# Substitutions in a minibinder against a head-tail adaptor protein

The target is the head-tail adaptor protein of an unclassified Brevundimonas.

Target sequence: MPGAGELRNRVRFDQRGEDDNGDPLGDWEPGKTVWTQVKWLRGSEAAVSQRLEGKQPVALVIRTSAAARLIGPGFRAVAISGRDVVAGTEFNITAVSPAKEAGFIDILAVAGQAAG

Starting binder: SEFEYRVRFIRFLIRAADRHRRRGDRAMKNVYLISALYFIETFGADSERIRELLAEVRRGLRQ

Co-folded model of the target and the binder:
């Protein structure tokens, strides 16, 4: 049961198949929607923000599960609802981090760029 | 160890940023370096190795 008050956004993680060469096969397959903490990351300096060219780094924190452990670069994330997101925002996953706390996974991503 | 694993992950992010810098993609360079800052802060370890990694990240952000 999600007891953390910070997991307050609904985010869907979609998967897309690949052919034998690793190229995408077809459209995104809608996946599970999970309670997600969304952390919009900023640099420590204003000049860095200007050099992001509309790209917004983000950390997506979710509870670990068998399904969550499968999330990787072949997935995308889509904001469904929540107080920290705009519904419909797509996140292009860049890396998945080892859990900081037991039971959680950090998913590093970027918004402002089409996932597919 | 967990410390060594996390150091390797931070180095991975820094190397990815440098690859983007070299090909002229300053925006993605900064995405990876900002992600590295987040991970360093979240990890919370206070060691010479972490301080060195933080200095590398900060230098890269100035480029």
């Amino acid at each position: 049961m999600p007891g953390a008050g910070e997991l307050r956004n609904r985010v869907r993680f979609d998967q897309r198949g690949e052919d034998d060469n690793g190229d995408p096969l077809g459209d995104w397959e809608p996946g599970k929607t999970v309670w997600t903490q969304v952390k919009w990351l900023r640099g420590s300096e204003a000049a860095v923000s200007q050099r992001l060219e509309g790209k917004q780094p983000v950390a997506l924190v979710i509870r670990t599960s068998a399904a969550a452990r499968l999330i990787g670069p072949g997935f995308r994330a889509v904001a469904i609802s929540g107080r920290d997101v705009v519904a419909g925002t797509e996140f292009n996953i860049t890396a998945v981090s080892p859990a900081k706390e037991a039971g959680f996974i950090d998913i590093l991503a970027v918004a402002g760029q089409a996932a597919g | 160890s967990e410390f060594e694993y996390r150091v390797r992950f931070i180095r991975f992010l820094i190397r990815a940023a440098d690859r983007h810098r070299r090909r002229g993609d300053r925006a993605m360079k900064n995405v990876y370096l900002i992600s590295a800052l987040y991970f360093i802060e979240t990890f919370g370890a206070d060691s010479e190795r972490i301080r060195e990694l933080l200095a590398e990240v900060r230098r890269g952000l100035r480029q």

All structures and outcomes below come from a computational model and are unverified by experiment.

## Helix 1 and the binder's C-terminus

The first variant, D to E at position 18, is computed to be neutral. Neither acidic side chain makes lasting contact with the target from this point on helix 1, and the starting design remains the incumbent.

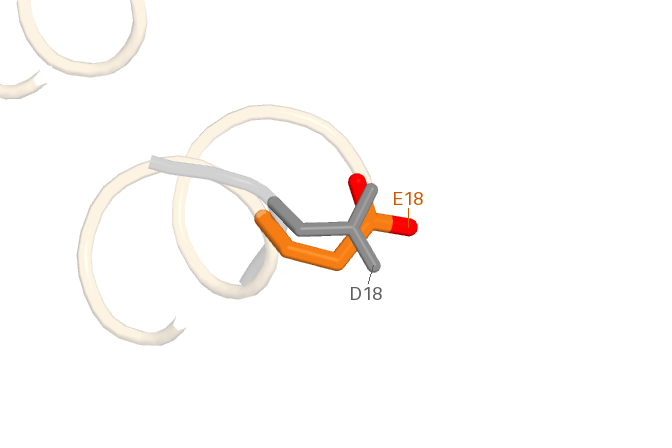
D to E at position 18, with the old side chain gray and the new one orange; no target residue, elsewhere blue, is near enough to appear. Only one of the repeated predictions is pictured each time, with dashes for its possible hydrogen bonds; only those that persist from model to model count as bonds in the text.

Combining F to Y at position 9 with L to Y at position 61 is computed to be unfavorable. F9 lies against target A95, V96, S97 and L108; Y9 gains a hydrogen bond to the V96 backbone but leaves L108. On helix 3, Y61 keeps the contacts with target V48 and R51 and adds E45. The lost nonpolar contact may matter, but neither substitution can be blamed individually.

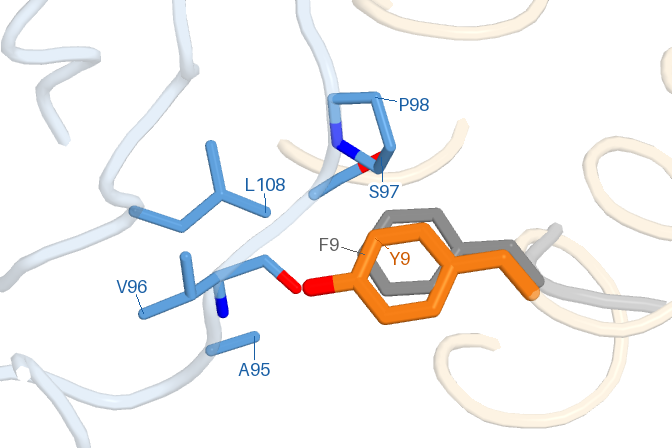
F to Y at position 9, with target A95 to P98 and L108.

Q to V at position 63 makes no appreciable computed difference. Neither residue engages the target from the binder's tip, so the incumbent stands.

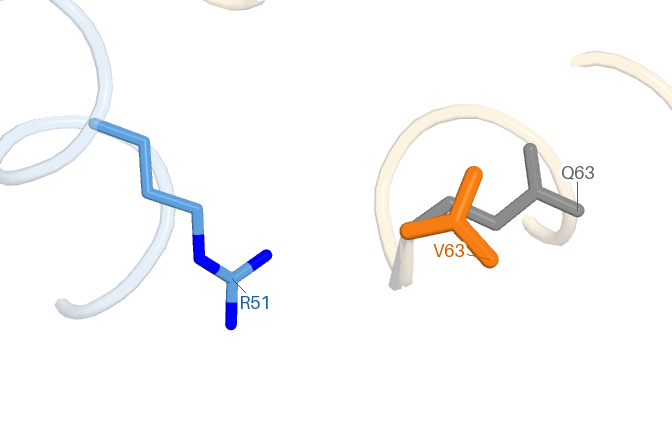
Q to V at position 63, with target R51.

## Helix 2 and target residues 42 to 57

V to L at position 31 is computed to be strongly unfavorable. V31 rests against target P57 and V110, whereas with leucine the model finds no reliable placement for the binder. The site probably lacks room for the longer side chain.

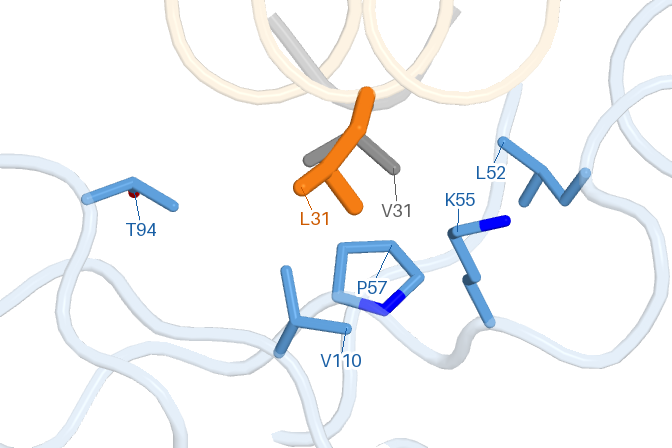
V to L at position 31, with target L52, K55, P57, T94 and V110.

The computed effect of R to K at position 26 is negligible. R26 touches target R51 despite their shared positive charge, and K26 does not stay in contact. Lost packing may offset reduced repulsion, and the incumbent keeps R26.

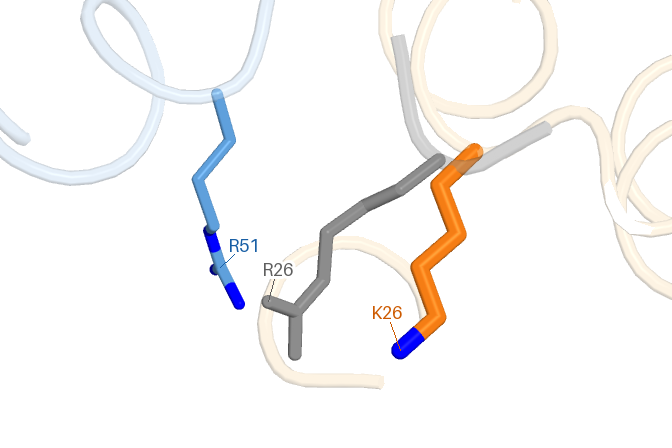
R to K at position 26, with target R51.

E to R at position 41, together with R to E at position 58, is computed to be favorable. Neither original residue holds a contact. R41 donates a hydrogen bond to the backbone of target R42, while E58, on helix 3, grazes target S44. Binder N30 also gains a bond to the target R51 backbone and binder L37 meets target G43, although binder Y38 leaves target L108. Better anchoring along the target's 41–44 loop is a plausible cause, but the credit belongs to the pair. This variant becomes the incumbent.

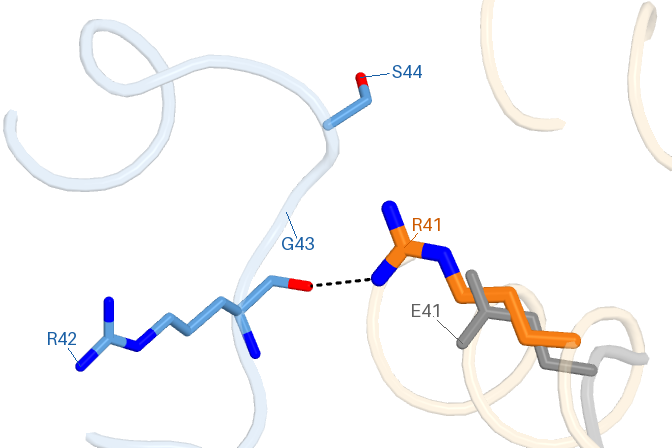
E to R at position 41, with target R42, G43 and S44.

A variant with R to F at position 6 and R to V at position 41 is computed to be strongly unfavorable. F6 removes a like-charge approach to target K100 but makes no contact of its own. Valine's side chain cannot hydrogen-bond to target R42, and the recently gained contacts of binder N30 and L37 also vanish. Helix 2 may be less well seated, though the two effects cannot be separated.

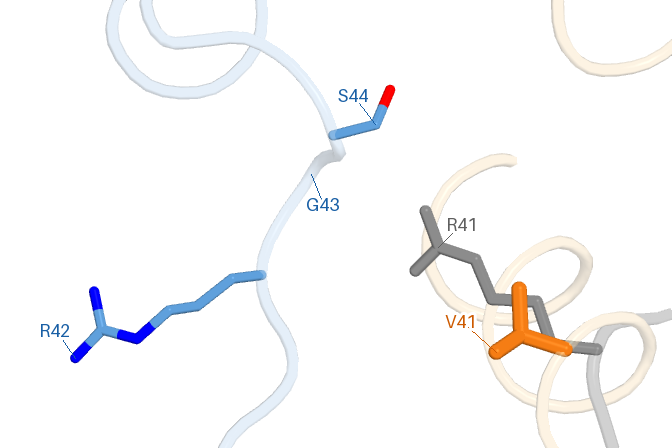
R to V at position 41, with target R42, G43 and S44.

## Helix 1 and target residues 95 to 100

Y to L at position 5 is computed to be favorable and is carried forward. Y5 leans on target P98, which L5 only brushes, so the contacts do not explain the gain. Leucine's greater helix propensity could contribute.

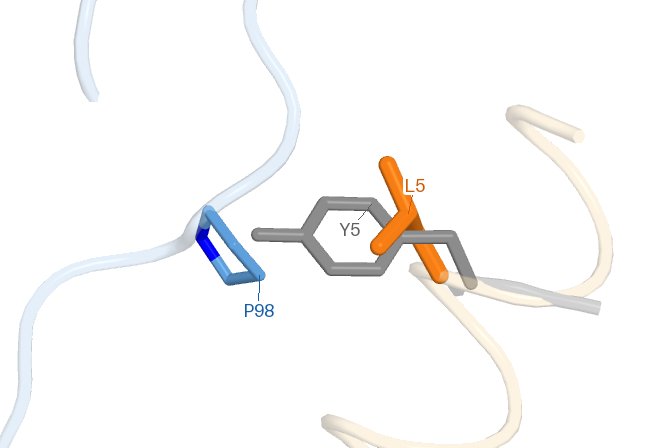
Y to L at position 5, with target P98.

Pairing E to I at position 2 with F to Y at position 9 is computed to be strongly unfavorable. I2 gives up slight contact with target A99 and K100. Y9 bonds to the target S97 backbone and retains L108, but loses A95. As in the earlier pair containing Y9, a new hydrogen bond does not bring a better outcome.

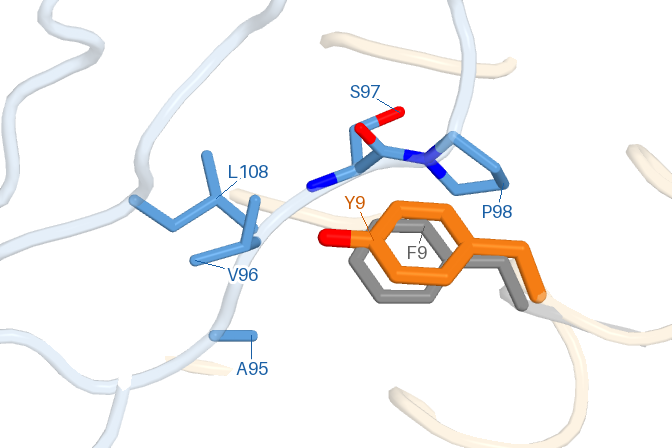
F to Y at position 9, with target A95 to P98 and L108.

## Helices 1 and 2 across the target's strands and loops

L to A at position 37 with Y to N at position 38 is computed to be unfavorable. A37 no longer reaches target G43 and S44. Y38 spans target K39, L41 and A59 and hydrogen-bonds to D106, whereas N38 retains only L41. The neighboring binder residues F39 and R41 also lose contacts. Shortening both side chains probably leaves this surface poorly covered.

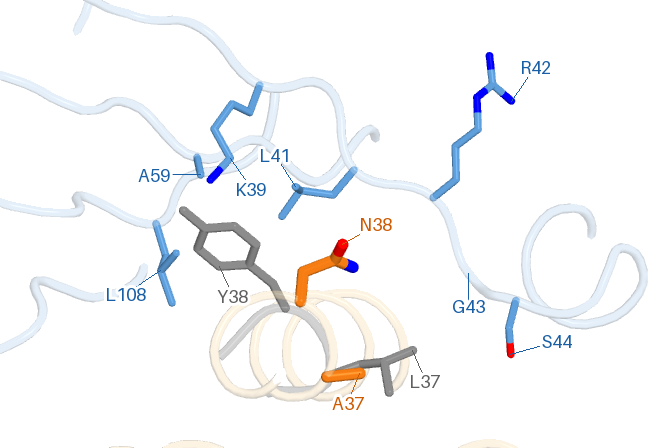
L to A at position 37 and Y to N at position 38, with target K39, L41 to S44, A59 and L108.

Two substitutions near the N-terminus, E to L at position 2 and R to E at position 6, are together computed to be neutral. L2 skims target A99 and K100 as E2 does. R6 has no persistent partner in this incumbent, and E6 only just reaches target A99. Both positions appear peripheral here, and neither change is kept.

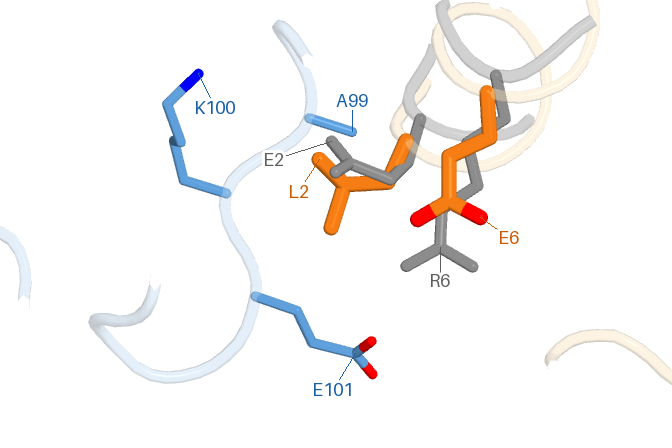
E to L at position 2 and R to E at position 6, with target A99, K100 and E101.

With F to Y at position 12 and L to F at position 37, the computed outcome is essentially unchanged. Y12 extends a faint contact with target A95 to T94, and F37 keeps target S44 but loses G43. Binder F43 and Y38 take over contacts with target D106 and L108, respectively, from binder F39. Contacts seem to be redistributed without net gain, and the incumbent stays.

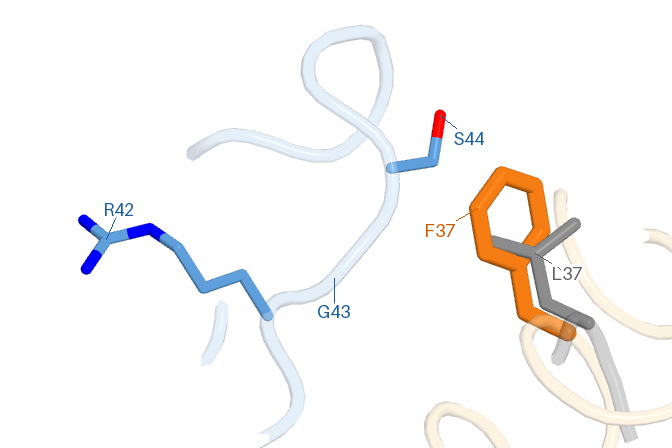
L to F at position 37, with target R42, G43 and S44.

F to Y at position 39 is likewise computed to be neutral and is not adopted. The new hydroxyl bonds to target D106, but the ring leaves target S97. Binder Y38 meanwhile loses its own bond to D106 and its contact with target A59, so one tyrosine appears simply to replace the other as donor.

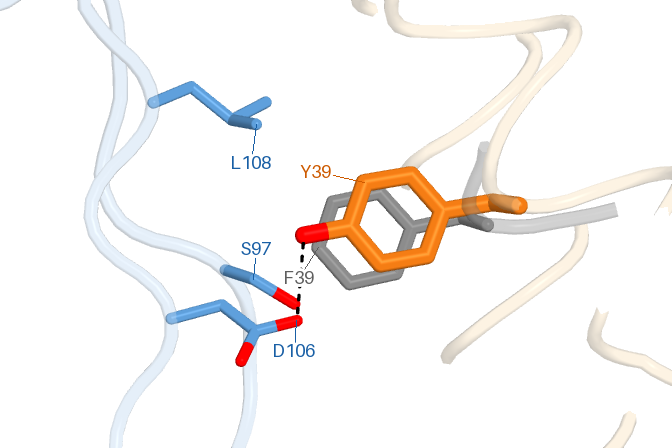
F to Y at position 39, with target S97, D106 and L108.

Repeated on the current incumbent, D to E at position 18 again has no computed effect of note. The position remains clear of the target.

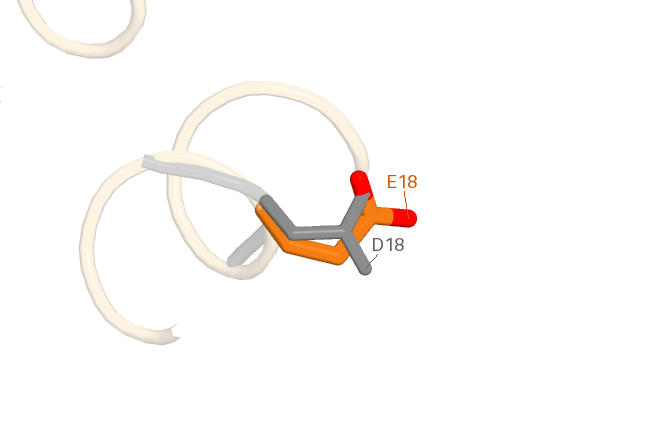
D to E at position 18, with no target residue in range.

F to H at position 43 is computed to be favorable, giving a new incumbent. F43, on helix 2, has no stable target contact. H43 settles against target A99 and E101 and hydrogen-bonds to E101 and D106. Unlike a phenyl ring, imidazole can donate hydrogen bonds to carboxylates, which likely explains its fit in this acidic patch. Binder F39 shifts from target D106 and L108 toward P98 and A99, and binder Y38 regains L108. Binder R41 loses its bond to target R42, suggesting that this bond is dispensable here.

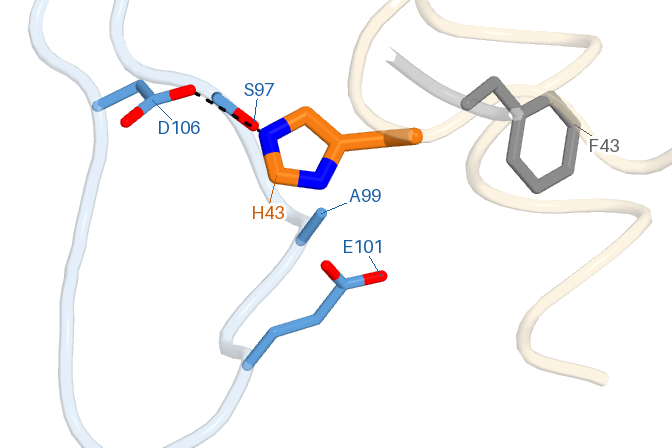
F to H at position 43, with target S97, A99, E101 and D106.

## Binder position 9 and its surroundings

On its own, F to V at position 9 is computed to be strongly unfavorable. F9 covers target A95 through P98 and L108, while V9 makes only glancing contact with S97. Binder R6 also loses the salt bridge it now forms with target E101. Valine is probably too short to fill the site.

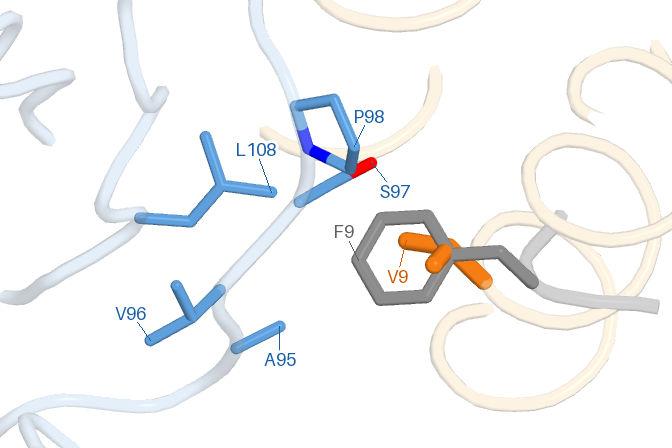
F to V at position 9, with target A95 to P98 and L108.

F to Y at position 9, this time alone, is also computed to be strongly unfavorable. Y9 touches the same target residues as F9, and only the contact between binder F39 and target P98 disappears, which hardly accounts for so large an effect. The hydroxyl may crowd the site or be costly to bury. Y9 could thus explain the poor outcomes of both earlier pairs containing it.

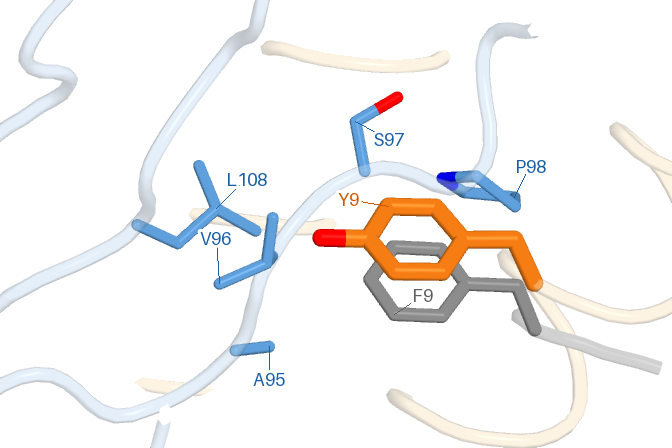
F to Y at position 9, with target A95 to P98 and L108.

F to W at position 9 plus A to L at position 27 is computed to be strongly unfavorable. W9 keeps target A95 through P98 but loses L108. L27 keeps target L52 and trades E53 for K55, which binder M28 and V31 both leave. Either larger side chain could be disturbing the fit, and the incumbent is retained.

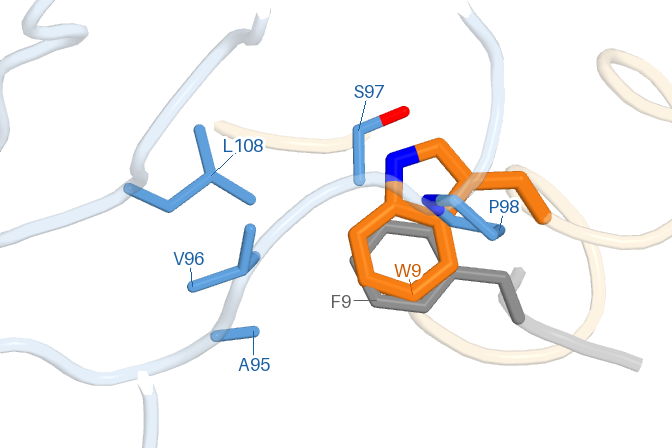
F to W at position 9, with target A95 to P98 and L108.

## The complete interface

The best design carries Y to L at position 5, E to R at position 41, F to H at position 43 and R to E at position 58. It is computed to be far more favorable than the start, and its interface is predicted with confidence.

Final binder: SEFELRVRFIRFLIRAADRHRRRGDRAMKNVYLISALYFIRTHGADSERIRELLAEVERGLRQ

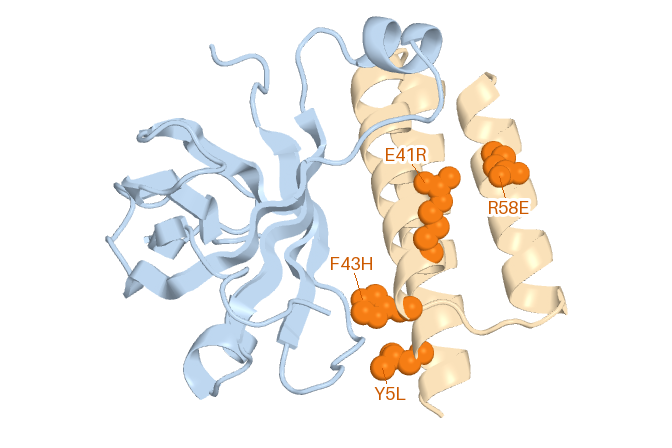
The final complex, with the target pale blue, the binder pale orange and the substituted side chains as orange spheres.

The predictions favor a closely fitted, largely nonpolar center. Binder position 9 is best as phenylalanine, against target A95 to P98 and L108; smaller, hydroxylated and larger replacements all appear in unfavorable variants. Position 31 favors compact valine beside target V110, with leucine to be avoided. Binder L13, A27, M28 and I34 add further packing, though none is varied alone.

Toward the end of helix 2, the model favors tyrosine at position 38, covering target K39, L41, A59 and L108 and bonding to D106, and histidine at position 43, engaging target E101 and D106. Shrinking positions 37 and 38 together is disfavored. At the margins, L5 is preferred to tyrosine and R41 with E58 is favored as a pair, while the changes at positions 18, 26 and 63 matter little. An added hydrogen bond offers no predicted benefit when it displaces an existing one, as at position 39, or comes with lost packing, as at position 9.